The target is a class I SAM-dependent methyltransferase from Silicimonas sp.

Target sequence: MSAEPTYPVLTDSLSDRIVALTGFQRTSQISRASRLAWEAGDQRPMMAEVETRRREIIEGVISEIRDEWRPIRDALRRAGKTPGHAADIGCGTAINDVFLWQDFRPHLTLIDIEETPEQYHMFADTGAGYASLAAARRLLEENGVPPGGITTINPVNEPGATDHIAPDLAISLLSCGFHYPIDDYLDLFLGTLDRGGAVVLDLRNRYYAKGSAALDALFGAGTPDVIAEAGRHQRILLTRT

Starting minibinder: MAVFDEILRDFRENYVEDMGEEQAERADEIVALTRRIIDDFMARPHTEEDEKRFRLILDRVLPLFFRFRR

A model of the two together, with the target as the first chain:
């Protein structure tokens, strides 16, 4: 009988602001009062909650993501995939990439916007939070990923940079295909499938029902296997047809 | 522009779907703010590449208003 991995995650590198962001994105881990205030544009109650509940919040978030990783891992293994180079689109804080690295030790290309003066100015008064590729890198390094095993791409700052990578896993969880259509990353997905790799996406039910030329191309190139279903999306693994 | 109208409509539909109909006023507030930012961008000289980058920013920033997990 083999033991399940424990998937430990060290979080000392995470700032209180990043913990607050992750808590708001996992609202079962935070108070209703903090959630409602944030939704109304006021993050101050959430920041105060982090001061007293940091550990509970982040450990709860990690536990949820850990439970979600196991089915993804299992689907990749059943498909015979052992990623050597994974691209994570919309990586956020990259907690999921800690687990991905622990199981497969791939090179990790992290793709997201990061907090910059330009992005900050554009939405400074909205209460919107930003991912931080620097924070994601620090988390991964804290958890044993070698610095040379991490590439970060902010597509705002590096237009076309994703055209020049060749991952054997492209993964986007609750981001590309969920919050916006797949079109901007279609070539990356098709290239990954053409090389015999895998694509993991959260595809919003409304996008799937509406359809598009991009989805037709994606499902023409990749055969889907449903990893999980949720109320508004399906998590799917695509492998070359 | 037609592409920005599609982005804002898509955002509004996703936001109301995820957050509930009682949040429709908040969705409209975010759309109105974002439209002002779009109008400011479109009023300045810019290249086609600038527009592609701006669209990518919108696609990634707008979801940050959701409580939905990542």
């Amino acid at each position: 009988m083999s033991a399940e991995p424990t998937y430990p995650v060290l979080t000392d590198s995470l700032s209180d602001r990043i913990v607050a962001l992750t808590g708001f994105q996992r609202t079962s881990q935070i108070s209703r009062a903090s959630r409602l205030a944030w939704e109304a544009g006021d993050q101050r109650p959430m920041m105060a909650e982090v001061e007293t509940r940091r550990r509970e919040i982040i450990e709860g978030v990690i536990s949820e993501i850990r439970d979600e990783w196991r089915p993804i891992r299992d689907a990749l293994r059943r498909a015979g995939k052992t990623p050597g180079h994974a691209a994570d689109i919309g990586c956020g804080t990259a907690i999921n990439d800690v687990f991905l690295w622990q199981d497969f030790r791939p090179h990790l290309t992290l793709i997201d916007i990061e907090e910059t003066p330009e992005q900050y100015h554009m939405f400074a008064d909205t209460g919107a939070g930003y991912a931080s590729l620097a924070a994601a890198r620090r988390l991964l390094e804290e958890n044993g990923v070698p610095p040379g095993g991490i590439t970060t791409i902010n597509p705002v700052n590096e237009p076309g940079a994703t055209d020049h990578i060749a991952p054997d896993l492209a993964i986007s969880l609750l981001s590309c295909g969920f919050h916006y259509p797949i079109d901007d990353y279609l070539d990356l997905f098709l290239g990954t499938l053409d090389r015999g790799g895998a694509v993991v996406l959260d595809l919003r039910n409304r996008y799937y029902a509406k359809g598009s030329a991009a989805l037709d191309a994606l499902f023409g190139a990749g055969t889907p296997d449903v990893i999980a279903e949720a109320g508004r999306h399906q998590r799917i693994l695509l492998t070359r047809t | 522009m037609a592409v920005f109208d599609e982005i804002l409509r898509d955002f509004r539909e996703n936001y109301v779907e995820d957050m509930g109909e009682e949040q429709a006023e908040r969705a409209d507030e975010i759309v109105a703010l974002t439209r002002r930012i779009i109008d400011d961008f479109m009023a300045r000289p810019h290249t086609e590449e600038d527009e592609k980058r701006f669209r990518l920013i919108l696609d990634r920033v707008l979801p940050l208003f959701f409580r939905f997990r990542r």

Every structure and every effect on binding described here is predicted by computer rather than measured.

The first round makes N14W/R67N. On the binder's first helix, Asn14 hydrogen-bonds to the target's Arg204, Arg206 and Tyr207, while Arg67, in the binder's tail, forms a salt bridge with target Glu39. With these changes, the binder is predicted to bind less readily, so the starting sequence remains the working design. Trp14 spreads over target Phe178 through Pro181, and Asn67 holds Glu39 by a hydrogen bond. Either the added bulk or the lost charge pairing could be responsible.

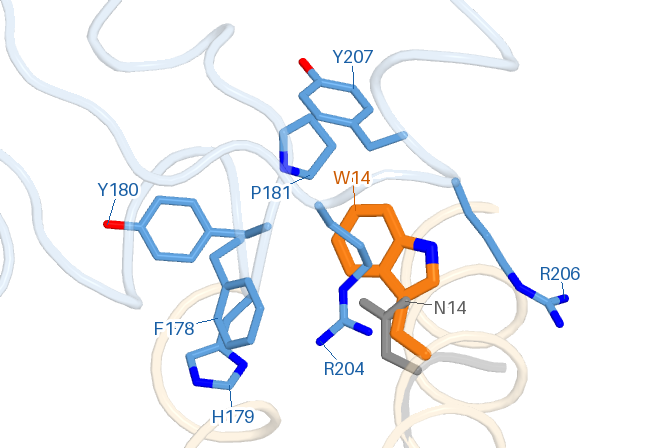
N14W near the target's Phe178 to Pro181, Arg204, Arg206 and Tyr207, with the old side chain gray, the new one orange and target residues blue. Only one of the repeated predictions is pictured each time, with dashes for its possible hydrogen bonds; the text counts only contacts that most of the models share.

Next comes D10Y/R70H. Binder Asp10 pairs with target Arg206 and hydrogen-bonds to Tyr207, and the binder's terminal Arg70 bonds to the backbone of target Gly90. The variant's modelled interaction loses a great deal of strength, and it is dropped. Tyr10 reaches the target backbone at Gly177 and Phe178, His70 finds no lasting partner, and the whole binder shifts. Accommodating the large ring may force that move, though the changes are not tested separately.

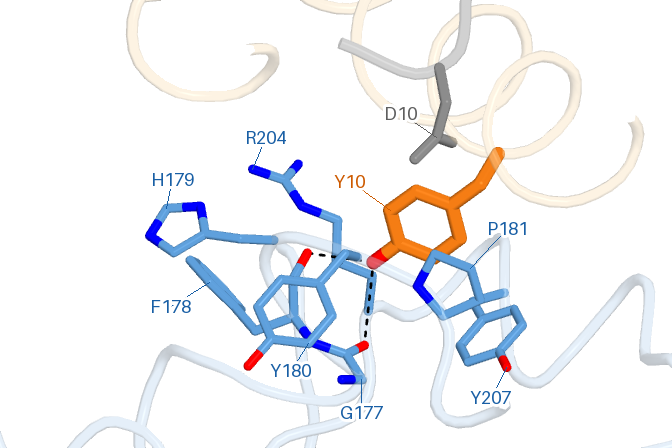
D10Y with target Gly177 to Pro181, Arg204 and Tyr207.

R60W/L64M alters the binder's third helix, where Arg60 lies against target Ile113 and Tyr180 and hydrogen-bonds to Tyr185, and Leu64 covers Gly129 and Tyr130. This form is predicted to grip far less tightly and is discarded. It has no reliable placement on the target, so there are no new contacts to read. One possibility is that a rigid tryptophan cannot fit where a flexible arginine does.

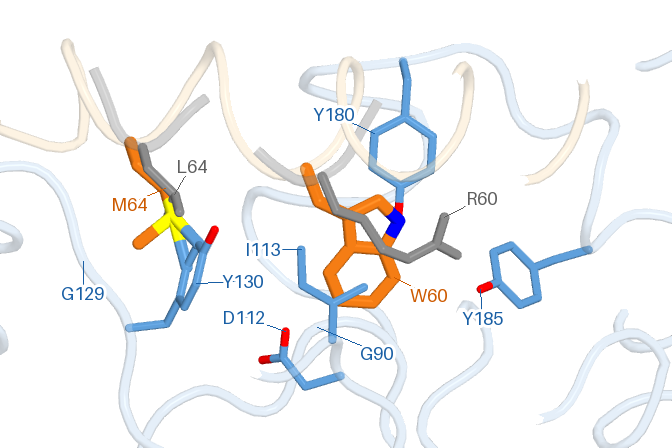
R60W/L64M with target Asp112, Ile113, Gly129, Tyr130, Tyr180 and Tyr185.

E13F/I57E replaces a first-helix glutamate that pairs with target Arg206 and a third-helix isoleucine that rests on target Val156. The binder is now expected to bind much less readily, and neither change is kept. Its position is again uncertain. Each swap plausibly mismatches its surroundings, one removing an arginine's acidic partner and the other setting a charge against a greasy side chain.

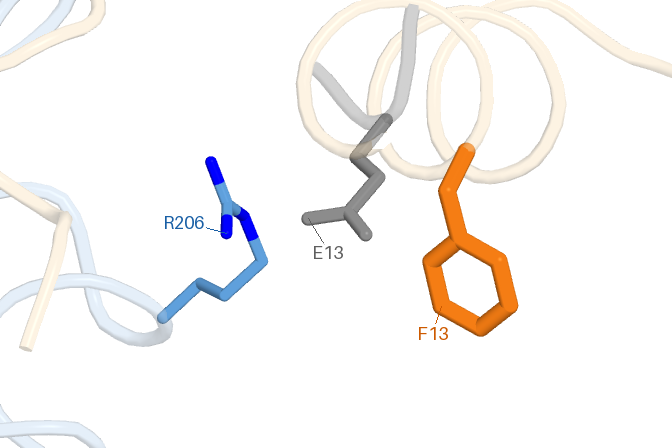
E13F beside target Arg206, with the variant laid onto the earlier design's pose.

F68I acts alone on the binder's tail, where Phe68 nestles against target Leu174 and Phe178. The computed interaction loses strength against the working design, so the phenylalanine stays. Ile68 only grazes target Phe24, Gln25 and Thr27, and binder Asp10 also loses its contacts. The shorter, branched side chain probably cannot reach the hydrophobic patch that the ring covers.

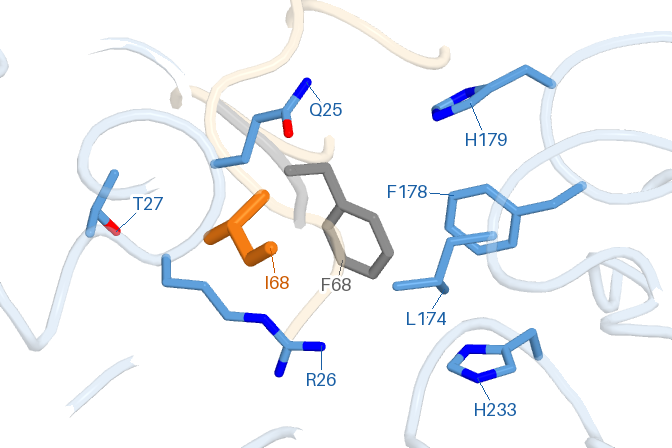
F68I with target Gln25 to Thr27, Leu174, Phe178, His179 and His233.

In F54Y/R67N, the binder's third-helix Phe54 starts out against target Met122, and Arg67 lies along target Phe24 and Thr27 while pairing with Glu39. The predicted grip is far looser, and the pair is set aside. No dependable bound arrangement emerges. The earlier variant with Asn67 still docked, which casts some suspicion on the tyrosine's hydroxyl in a nonpolar spot, but neither change is isolated.

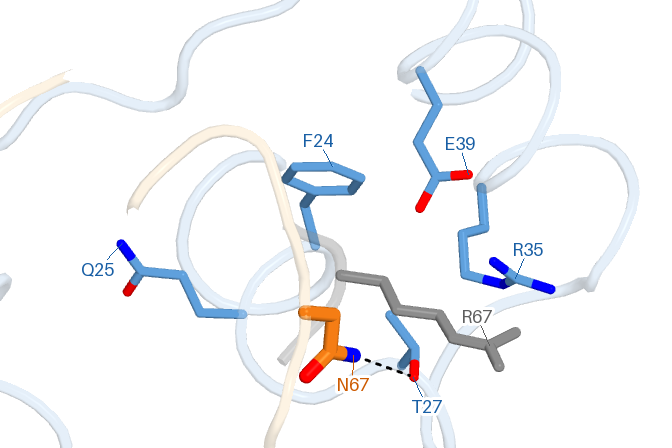
R67N with target Phe24, Gln25, Thr27, Arg35 and Glu39.

E13W/R70W puts tryptophan in place of binder Glu13, the partner of target Arg206, and binder Arg70, which touches target Gly90 and Cys91. So changed, the binder is predicted to bind far less readily, and the working design stands. The model cannot settle on where it sits. Both aromatic replacements of Glu13 have now fared badly, suggesting that the acid matters, although each came with a second change.

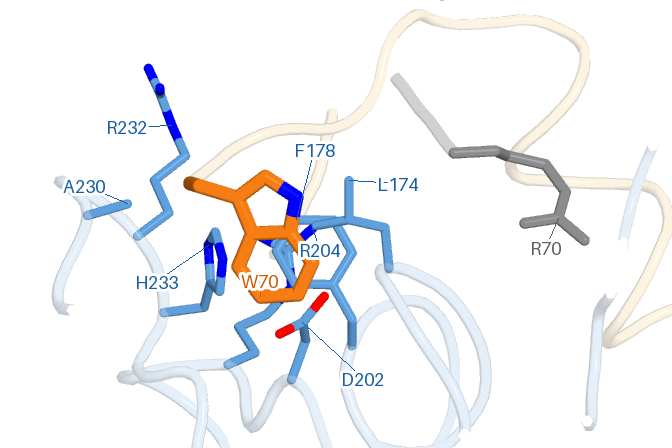
R70W near target Leu174, Phe178, Asp202, Arg204, Arg232 and His233, with the variant laid onto the earlier design's pose.

R53S shortens a residue on the binder's third helix that leans on target Val156. The modelled interaction weakens sharply, and Arg53 is retained. The variant has no trustworthy docking position. Arginine's long carbon stem may cover the valine as serine cannot, and serine is poorer at forming helices, but the modest original contact does not fully explain so large an effect.

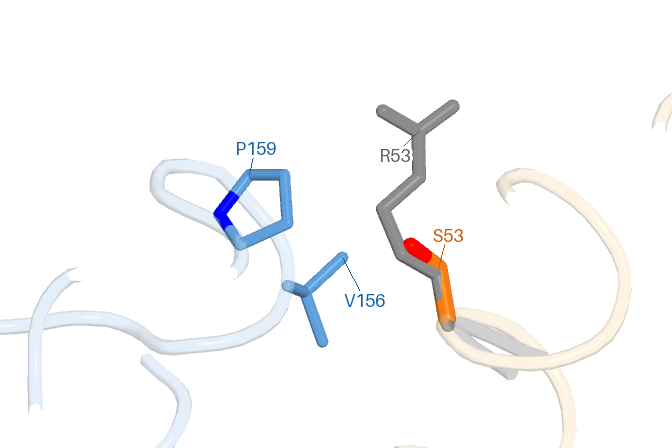
R53S near target Val156 and Pro159, with the variant laid onto the earlier design's pose.

L33R/L64S exchanges binder leucines on the second and third helices, the former touching target Thr126 and the latter Gly129 and Tyr130. This form is predicted to grip more tightly and becomes the working design. Arg33 still meets Thr126, while Ser64 sits by target Ala128 and hydrogen-bonds to the backbone of Gly129. A small polar group may suit that loop better than leucine or methionine, though the credit belongs to the pair.

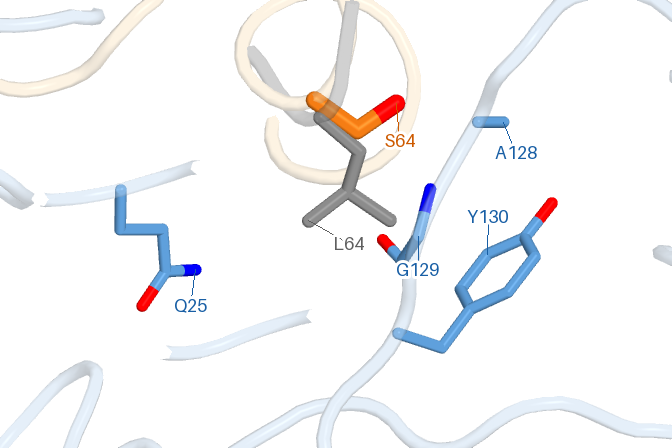
L64S with target Gln25, Ala128, Gly129 and Tyr130.

D59Q changes an acid on the binder's third helix that touches target Tyr180 and lies close to target Asp184. The binder is now expected to bind more readily, and the change is carried forward. Gln59 keeps the Tyr180 contact, and binder Phe68 gains one with target Arg26. The likely benefit is relief of repulsion, since glutamine stays polar without placing a negative charge beside Asp184.

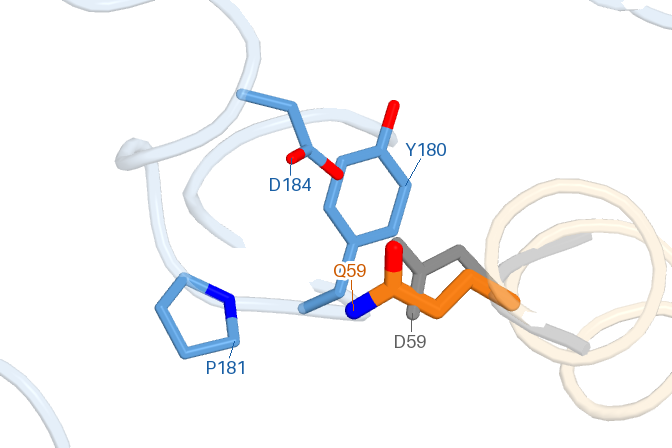
D59Q with target Tyr180, Pro181 and Asp184.

I37V trims a side chain on the binder's second helix that lies against target Met122 and Phe123. The computed interaction keeps about the same strength, so the change is not adopted. Val37 reaches the same partners, although some contacts elsewhere lapse. A slightly smaller hydrophobic residue apparently serves this patch equally well.

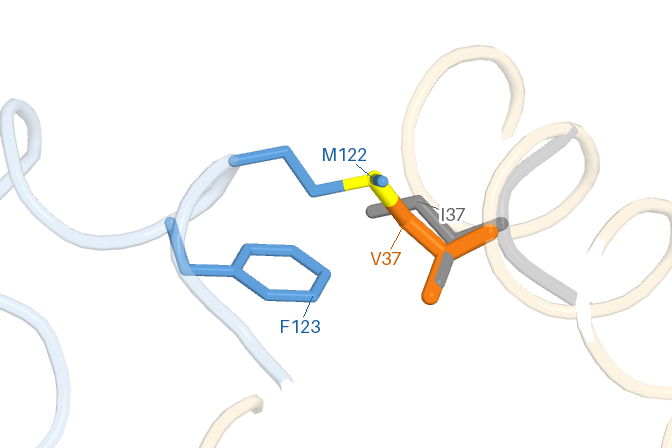
I37V with target Met122 and Phe123.

P63A/R69H involves binder Pro63, which sits against target His179 near the end of the third helix, and binder Arg69, a tail residue with no stable partner at this stage. The predicted grip tightens, and both changes enter the working design. Ala63 preserves the His179 contact, and His69 lies against target Thr27 and hydrogen-bonds to it. Binder Arg33 also gains a bond to the backbone of target Met122. Removing proline may steady the helix, or histidine may anchor the tail, or both.

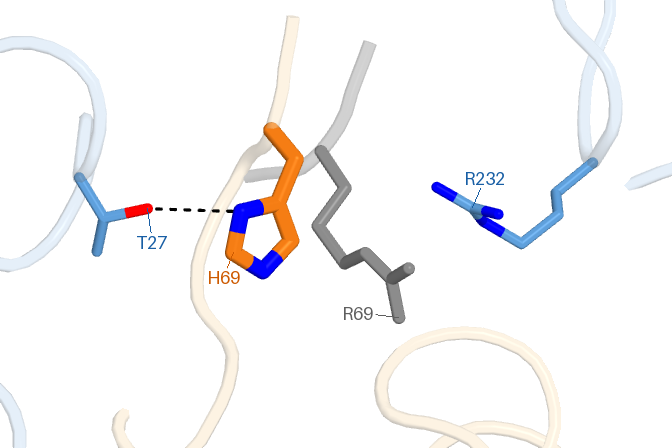
R69H with target Thr27 and Arg232.

F65L removes a ring at the end of the binder's third helix that touches target Phe123 and Thr126. The binder is predicted to bind about as before, and Phe65 stays. Leu65 settles along target Thr126, Gly127 and Ala128, suggesting that this loop does not specifically need an aromatic partner.

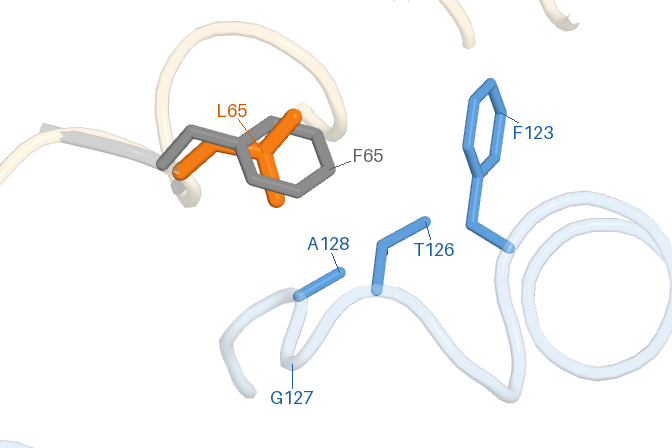
F65L with target Phe123 and Thr126 to Ala128.

With E17S/R26N, the binder gives up a first-helix glutamate that pairs with target Arg204 and touches Arg232, and a second-helix arginine that only brushes target Glu39. The modelled interaction holds roughly its strength, and the working design is unchanged. Ser17 hydrogen-bonds to Arg232, perhaps offsetting the lost salt bridge, while Asn26 remains marginal.

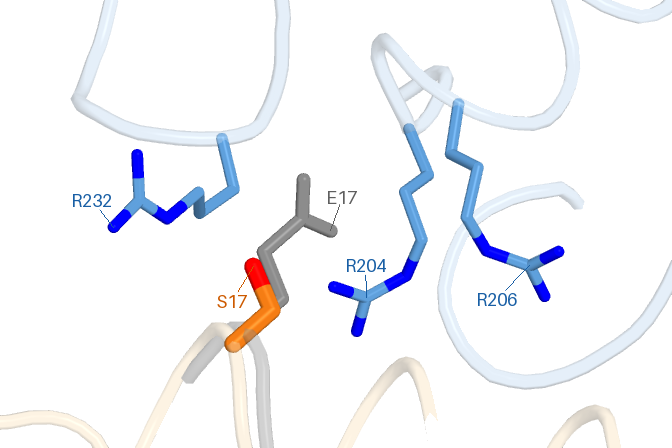
E17S with target Arg204, Arg206 and Arg232.

R26E/A63G reverses the charge of binder Arg26, at the fringe near target Glu39, and strips the methyl group from binder Ala63, which touches target His179. This form is expected to grip about as tightly and is not kept. Glu26 and Gly63 hardly reach those neighbors. Position 26 is probably too peripheral for charge to count, and the small His179 contact seems expendable.

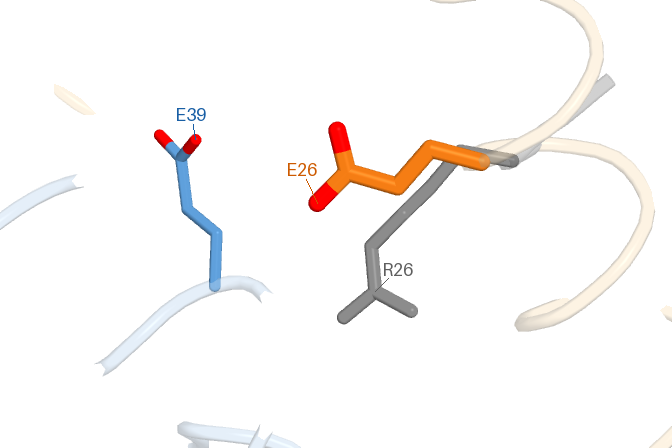
R26E beside target Glu39.

F65Y/F66M changes adjacent binder rings, Phe65 against target Phe123 and Thr126, and Phe66, at the start of the tail, against target His179. Predicted binding is much as before, so both phenylalanines remain. Tyr65 hydrogen-bonds to Thr126 and Met66 still meets His179. However, binder Arg33 loses its links to target Met122 and Asp125, and His69 its bond to Thr27, so gains and losses may cancel.

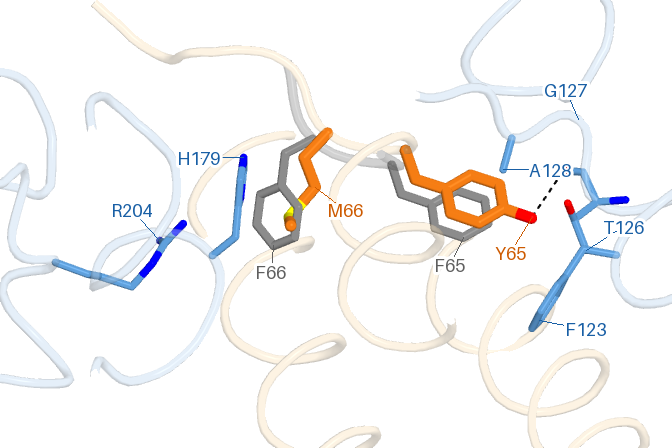
F65Y/F66M with target Phe123, Thr126 to Ala128, His179 and Arg204.

D10A/R26S shrinks binder Asp10, the partner of target Arg206 and Tyr207, along with the peripheral binder Arg26. The computed interaction stays about as strong, and the variant is passed over. Neither new residue holds a contact, and binder Asn14 loses its hydrogen bonds, but binder Glu17 picks up Arg206. Neighboring acids may therefore cover for one another. If position 10 contributed to the D10Y/R70H result, bulk is a likelier cause than lost charge.

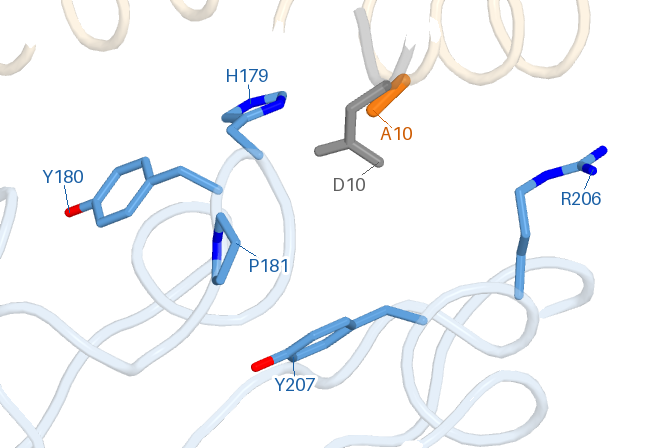
D10A with target His179 to Pro181, Arg206 and Tyr207.

V61A shortens a residue on the binder's third helix that touches target Gln119, Phe123 and Tyr130. The predicted grip is essentially unchanged, and Val61 stays. Ala61 loses Gln119 but still meets both rings, so a methyl group may be enough here.

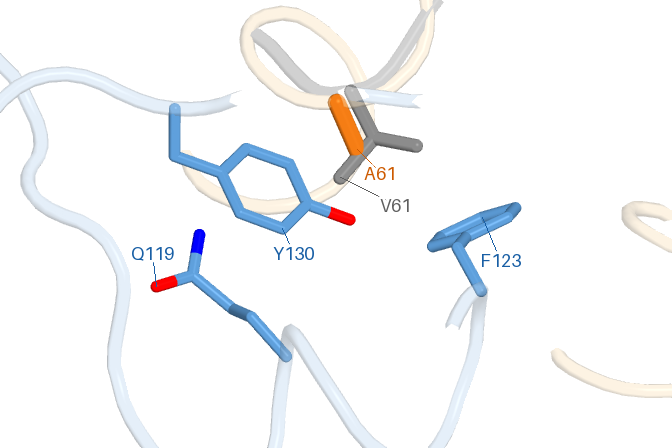
V61A with target Gln119, Phe123 and Tyr130.

The best design overall carries L33R/D59Q/P63A/L64S/R69H. It is predicted to bind far better than the starting minibinder, with a confidently modelled interface.

Final sequence: MAVFDEILRDFRENYVEDMGEEQAERADEIVARTRRIIDDFMARPHTEEDEKRFRLILQRVLASFFRFHR

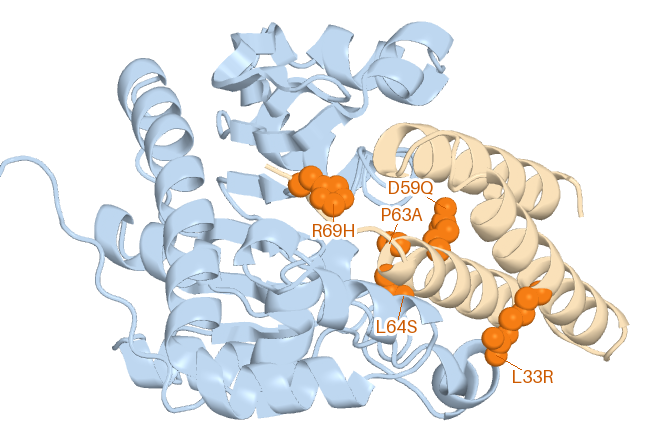
The whole final complex, with the target pale blue, the binder pale orange and the side chains that differ from the start as orange spheres.

Against this target, the predictions favor acidic and polar residues on the binder's first helix, facing target Arg204, Arg206 and Arg232. Binder Glu13, Asn14, Glu17 and Asp18 serve this role, with some room for smaller residues at positions 10 and 17. Every variant with an aromatic at 10, 13 or 14 fares worse, though always alongside another change.

They also favor nonpolar cover for target Met122, Phe123, Tyr130 and Val156, supplied by binder Ile37, Phe54, Ile57, Val61 and the stem of Arg53. Positions 37 and 61 tolerate trimming, and 65 and 66 accept other large, uncharged side chains. The clearest cases for leaving a residue alone are Arg53 and Phe68, whose ring lies against target Leu174. With less direct evidence, it is also prudent to keep Phe54 and Ile57, and the arginines at 60 and 67, which pair with target Asp112 and Glu39 in the final design.

The predicted gains point to a neutral polar residue at binder position 59, avoiding an acid beside target Asp184. As pairs, they support Arg33 near target Asp125 with a small Ser64 by Ala128, and Ala63 with a His69 that can hydrogen-bond to target Thr27. Binder position 26 appears to ask for nothing in particular.